The target is a GntR C-terminal domain-containing protein from Eubacteriaceae.

Target sequence: MVEFRECMEEMVLRTAMKKATDGDIVHLSQIIKDIRRSYESGDKEKAAYLDYKFHVAIADICGNPYISKLVNGIYEIFSLSIEDTINTQELFDKAEGYHKEILRCIQEKDVKSIDAAVEKSMTFWHDKDN

Starting nanobody (each chain is numbered sequentially): QVQLQESGGGLVQPGGSLRLSCAASGFSFEPADMSWVRQAPGEGREWVSRINWDGSSTYYADSVKGRFTIARDNVKNTLYLLMDSLKSDDTAVYYCARTWVIYTIGRGTTKWGQGTQVTVSS

Predicted structure:
């Protein structure tokens, strides 16, 4: 699962970087802001939904409906776990850092930093001795 | 505050049917996956069924497949479990659970309801 998501994420981000318009950059930036605003207002579930929508928006830039289906499929796999995670602030802060770095890489056409960011984020996705 | 309130439990004969409801409030209902989980006396919680955020995908534990049906009404913010052909092994407290995912991190978190008792009499 982790290997599949890593490969998929790198491919999707490289493709989106090639195709993103200035309008796409503005849209992604607005989603990042809306995530922070929703979290600060106490609506953690809306913030999580917008976090997912960030990835859907990147998939949409690629223009391939199969990529969008893969993003939804990964979301569904994560939604099958039943886990009592109480403190979400650290998780949303990590997610925000990733969102901002990815947006910067797409805007600046920085391919090497995209791959590095995805590789670093593997610690987000590891199932540590569950 | 997120609140989940189950109802519709009760005492029923083997082979009977019940419809459980879970009213959700204090959050947006639509973007989250919902589950039914049960706990029999002296046992751990057992996952029963899940429905995704838009209702397009449903999943069932093998022990209930073909007998139980999960459904949701996103307008009324309500989750349902239709239970048919009930057996004594189905006796448990049934909990509604709402899971929401931080996709970037790959982690879900779950909120639980108060539970409703289902008893299938011998």
């Amino acid at each position: 699962m982790v290997e599949f998501r890593e490969c998929m994420e790198e491919m999707v981000l490289r493709t989106a970087m090639k195709k993103a318009t200035d309008g796409d950059i503005v849209h992604l930036s607005q989603i990042i802001k809306d995530i922070r605003r929703s979290y600060e207002s106490g609506d953690k579930e809306k913030a999580a939904y917008l976090d997912y929508k960030f990835h859907v928006a990147i998939a949409d830039i690629c223009g391939n409906p199969y990529i969008s289906k893969l993003v939804n499929g990964i979301y569904e796999i994560f939604s099958l776990s039943i886990e009592d995670t109480i403190n979400t602030q650290e998780l949303f802060d990590k997610a925000e850092g990733y969102h901002k770095e990815i947006l910067r890489c797409i805007q600046e056409k920085d391919v090497k930093s995209i791959d590095a960011a995805v590789e670093k984020s593997m610690t987000f996705w590891h199932d540590k001795d569950n | 505050q997120v609140q989940l309130q189950e109802s519709g439990g009760g005492l029923v004969q083997p082979g009977g049917s019940l419809r459980l409801s879970c009213a959700a409030s204090g959050f947006s209902f639509e973007p989250a996956d919902m589950s039914w989980v049960r706990q029999a006396p002296g046992e751990g919680r057992e996952w029963v069924s899940r429905i995704n955020w838009d209702g397009s995908s449903t999943y069932y534990a093998d022990s209930v497949k073909g007998r139980f049906t999960i459904a949701r009404d996103n307008v009324k913010n309500t989750l349902y479990l239709l239970m048919d052909s009930l057996k004594s092994d189905d006796t448990a407290v049934y909990y509604c659970a709402r899971t929401w995912v931080i996709y970037t991190i790959g982690r879900g978190t779950t909120k639980w309801g108060q539970g409703t008792q289902v008893t299938v009499s011998s």

All structures and binding outcomes here are computer predictions, not measurements.

## Mutant 1: I102R

In the I102R variant, predicted recognition of the target is far poorer than in the starting design, which remains the running best. The binder's I102, in CDR3, rests against target L91 and F92. With arginine there, the model cannot place the binder reliably, probably because a long, charged side chain suits these hydrophobic neighbours badly.

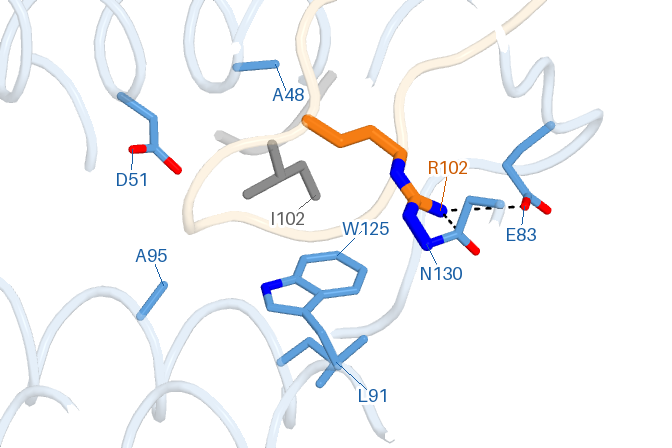
I102R is shown with the old side chain gray, the new one orange and target residues, including A48, D51 and L91, blue. The close-ups each come from a single predicted structure, whose polar contacts are dashed; a bond that most other predictions lack is treated as absent in the text.

## Mutant 2: I105E

After I105E, the binder is expected to hold the target far more loosely than the running best does. This CDR3 isoleucine nestles among target L91, K94, A95 and F124. The mutant has no dependable structure, but burying a carboxylate in that largely nonpolar patch would plausibly cost more than the nearby lysine could repay.

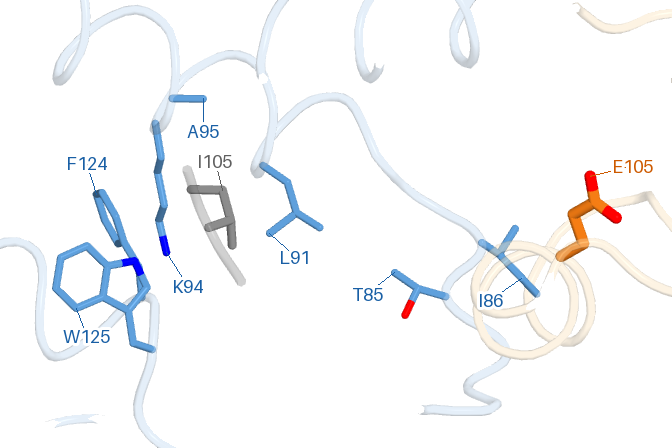
I105E is overlaid near target L91, K94, A95 and F124.

## Mutant 3: G106N

The G106N change seems to hurt predicted binding badly. G106, in CDR3, only grazes target R5, F78 and W125, and the mutant's placement is uncertain, so contacts do not explain the loss. The loop may need glycine's small size or its unusual backbone freedom.

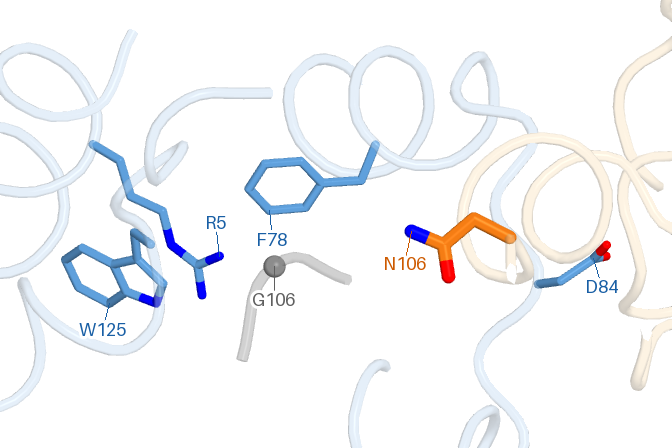
G106N is overlaid near target R5, F78 and W125.

## Mutant 4: Y103V

In terms of modelled binding, Y103V is a large step backward from the running best. This CDR3 tyrosine lies against target R5, Y52, H55, V71, I74 and Y75, while its backbone hydrogen-bonds to R5 and D51. Valine yields no trustworthy complex and is probably too short to fill the pocket between these helical residues.

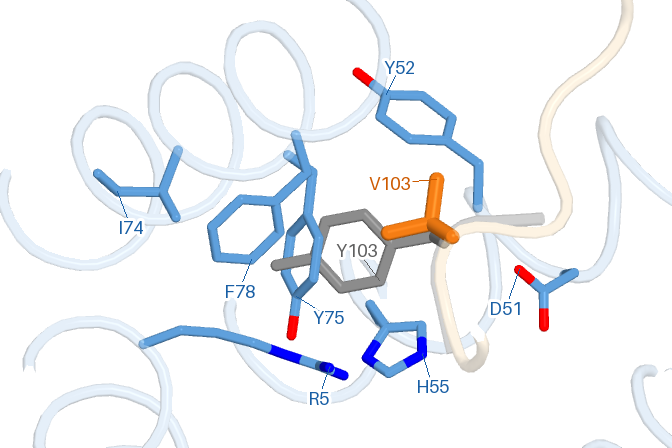
Y103V is shown among target R5, D51, Y52, H55 and Y75.

## Mutant 5: D33K, Y59W and Y103W

With D33K, Y59W and Y103W together, computed recognition of the target is poorer. In the running best, D33 in CDR1 hydrogen-bonds to target S79, and Y59 in CDR2 to target E76. The edits may disturb both bonds and crowd the pocket around binder position 103, but the new contacts are uncertain and no single edit can be blamed.

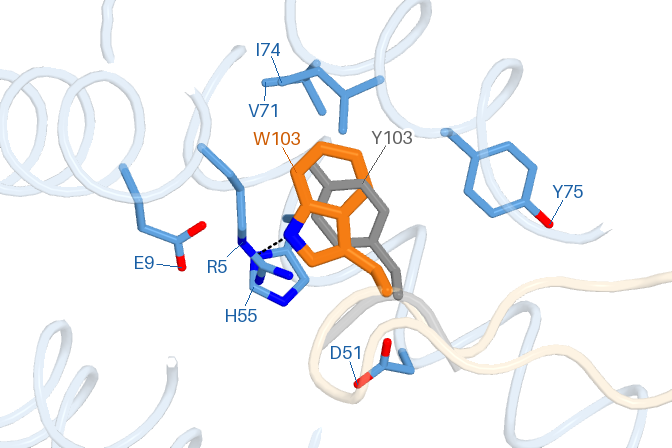
Y103W is shown among target R5, H55, V71 and I74.

## Mutant 6: S57Y, Y103Q and I105Y

After S57Y, Y103Q and I105Y, the binder's predicted grip is far looser than that of the running best. S57, in CDR2, has no consistent partner, whereas the binder's Y103 and I105 are both closely packed. No clear binding arrangement emerges. Losing one aromatic ring and forcing another into an isoleucine's space could each contribute.

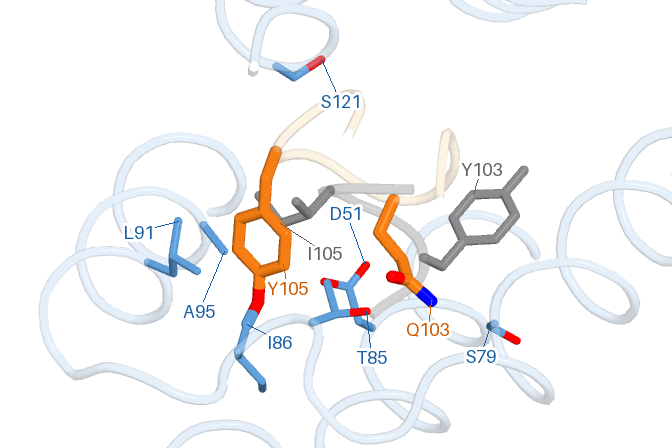
Y103Q and I105Y appear with target D51, S79, L91 and A95.

## Mutant 7: T109S

The T109S change seems to do nothing for predicted binding and is not kept. In CDR3, threonine only brushes target E83 and T85, while serine hydrogen-bonds to target D84. The binder's R107 gains contacts with target F124 and K128, and its G108 with target T85, but its T110 loses a backbone hydrogen bond to target E83. These shifts may simply balance out.

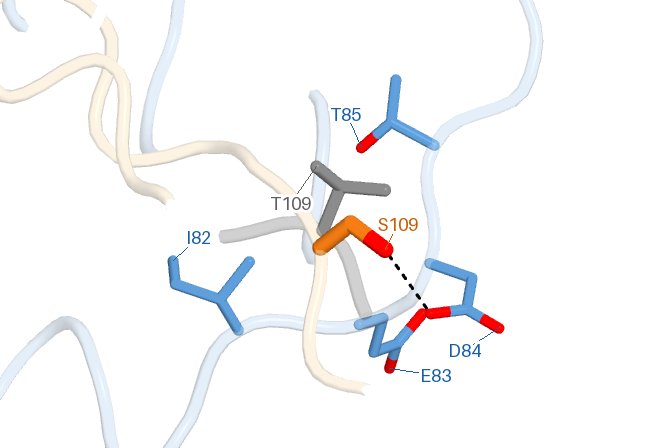
T109S is shown beside target E83, D84 and T85.

## Mutant 8: P31D and Y103F

For computed binding, P31D with Y103F is a major setback from the running best. P31, in CDR1, leans on target Y49, and aspartate would bring a negative charge near target E45. Phenylalanine keeps the ring of binder Y103 but drops its hydroxyl. With paired edits and no reliable structure, this does not prove that the hydroxyl is needed.

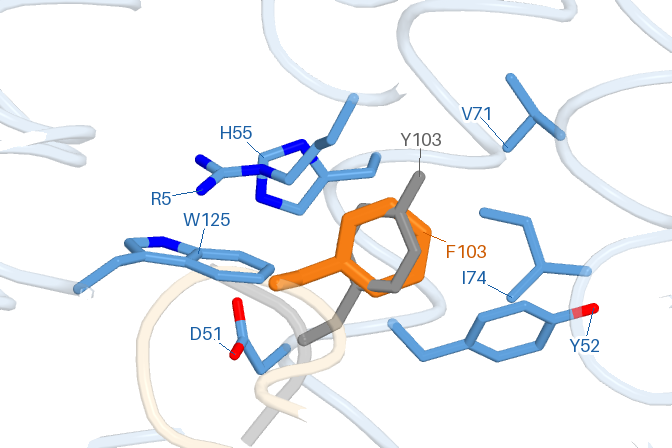
Y103F is shown among target D51, Y52, H55 and V71.

## Mutant 9: D33T and R50G

In the variant with D33T and R50G, predicted recognition is far better, making it the running best. Binder position 33 trades its hydrogen bond to target S79 for packing against both S79 and L80. In CDR2, glycine gives up nearly all of R50's contact with that pair. Elsewhere, binder V37 meets target I82, and binder N52 meets target E76. Removing the bulky arginine may let the surfaces settle differently, though neither edit is tested alone.

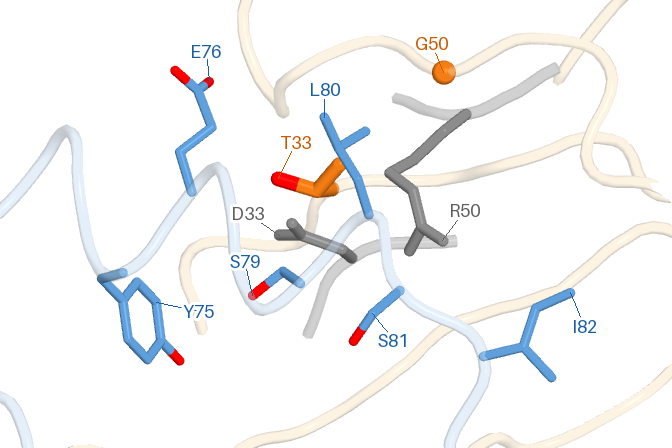
D33T and R50G appear with target E76, S79, L80 and I82.

## Mutant 10: T99S and Y103N

After T99S and Y103N, the binder is predicted to hold on far more loosely than the running best does. T99, in CDR3, touches target S79 and E83 and hydrogen-bonds to the backbone of S81. Serine removes a methyl group, while asparagine leaves a small polar side chain facing the tyrosine's pocket. The model finds no convincing fit, and lost packing at either site could be responsible.

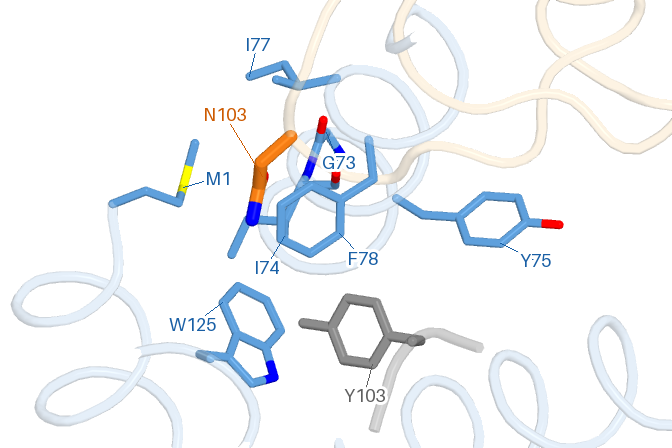
Y103N is overlaid near target I74, Y75 and F78.

## Mutant 11: W100I

The W100I change appears to leave modelled binding about the same, so the running best stands. The CDR3 tryptophan covers target K44, E45, A48, T88 and F92 and hydrogen-bonds to E45. Isoleucine keeps only the packing against target E45, which binder V2 now also reaches. A broad footprint, it seems, need not make a side chain essential.

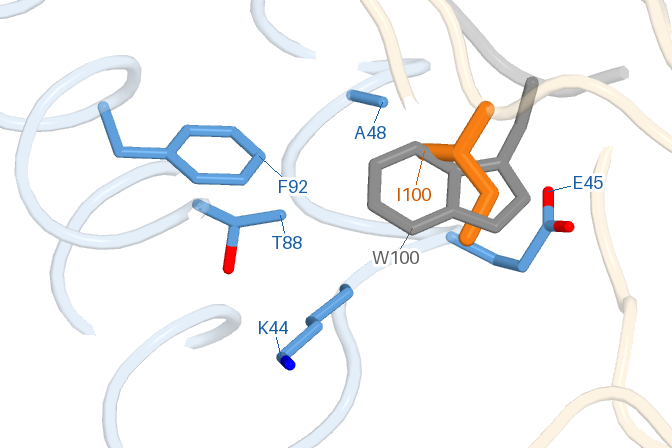
W100I is shown beside target K44, E45, A48 and F92.

## Mutant 12: G108P and T110Q

In terms of expected binding, G108P with T110Q is a long step back from the running best. These CDR3 positions make backbone hydrogen bonds, G108 to target T85 and T110 to target E83. Proline stiffens the backbone and lacks an amide hydrogen, and glutamine is longer than threonine. Either might upset the pairing, but the mutant's structure is too uncertain to tell.

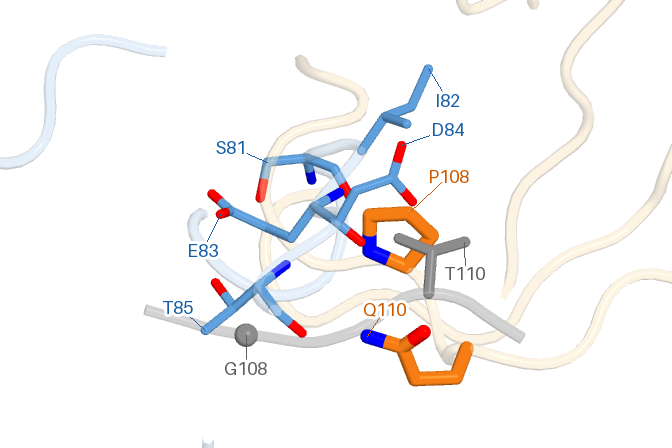
G108P and T110Q are overlaid near target E83, D84 and T85.

## Mutant 13: P31Y

In the P31Y variant, modelled recognition of the target is better, and the edit joins D33T and R50G in the running best. Proline reaches only target Y49, whereas tyrosine also lies against E45 and K46, suggesting that a larger ring covers this surface more fully. Binder S28 gains a hydrogen bond to target D43, although binder R45 loses a salt bridge to target D84.

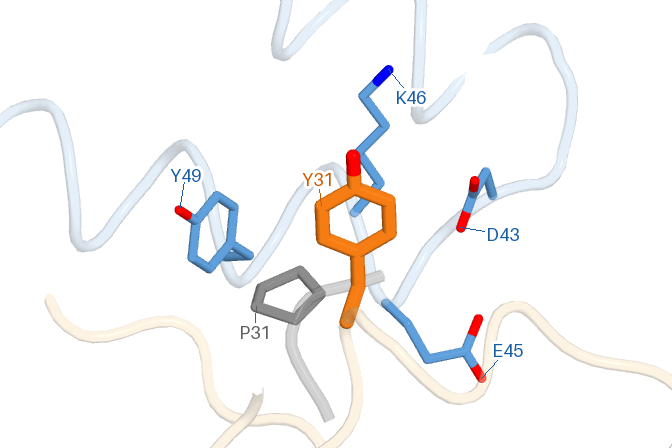
P31Y is overlaid near target D43, E45, K46 and Y49.

## Mutant 14: T33D, G50R and W100I

After T33D, G50R and W100I, the binder is predicted to hold the target more tightly than the running best does, and takes its place. The first two edits restore starting residues at positions that now make little contact. D33 hydrogen-bonds to target Y75, while R50 hydrogen-bonds to target S79 and lies against L80. Binder I100 keeps the tryptophan's contacts with target K44 and E45, and binder S57 gains a hydrogen bond to target E76.

The edits share the credit. Set beside mutant 9, the result suggests that the preferred pair at binder positions 33 and 50 depends on the residues at 31 and 100.

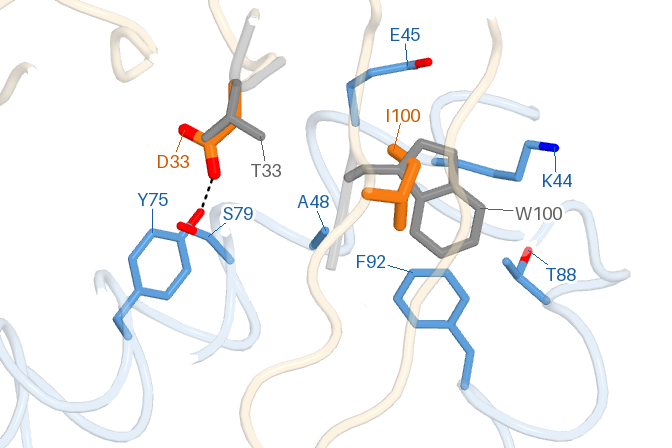
W100I and T33D appear with target K44, E45, Y75 and S79.

## Mutant 15: I105V

The I105V change seems to make no real difference to computed binding and is not carried forward. Valine still touches target L91 and A95 but no longer reaches K94 or F124. Compared with I105E, this suggests that nonpolar character matters more here than the extra carbon.

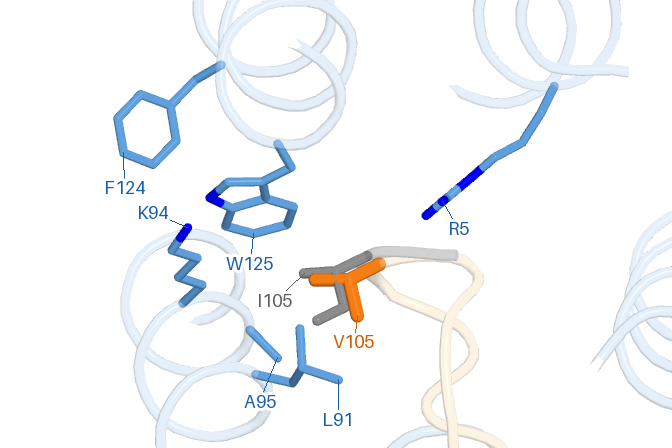
I105V is shown among target L91, K94, A95 and F124.

## What this target wants

The best design overall is mutant 14, which differs from the start only by P31Y and W100I and is predicted to bind far better.

Final sequence: QVQLQESGGGLVQPGGSLRLSCAASGFSFEYADMSWVRQAPGEGREWVSRINWDGSSTYYADSVKGRFTIARDNVKNTLYLLMDSLKSDDTAVYYCARTIVIYTIGRGTTKWGQGTQVTVSS

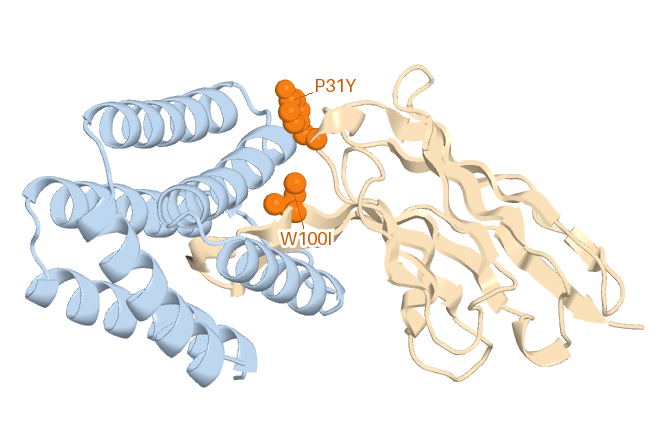
The whole complex is shown with the target pale blue, the binder pale orange and the side chains changed by P31Y and W100I as orange spheres.

The predictions favor a binder whose CDR3 carries the interface: tyrosine at 103 in the pocket lined by target Y52, H55 and Y75, isoleucine at 102 against target L91 and F92, and isoleucine or valine at 105. Binder T104 adds hydrogen bonds to target D51, H55 and H99, though no mutant tests it.

Around this core, they favor tyrosine at binder position 31, and accept tryptophan or isoleucine at 100 and threonine or serine at 109. Positions 33 and 50 are best judged together and in context, with aspartate and arginine supplying hydrogen bonds in the top design.

The predictions argue against arginine at 102, glutamate at 105 and asparagine in place of G106, as well as the G108P and T110Q pair. Every mutant that replaces Y103 also fares worse, although only valine is tested alone.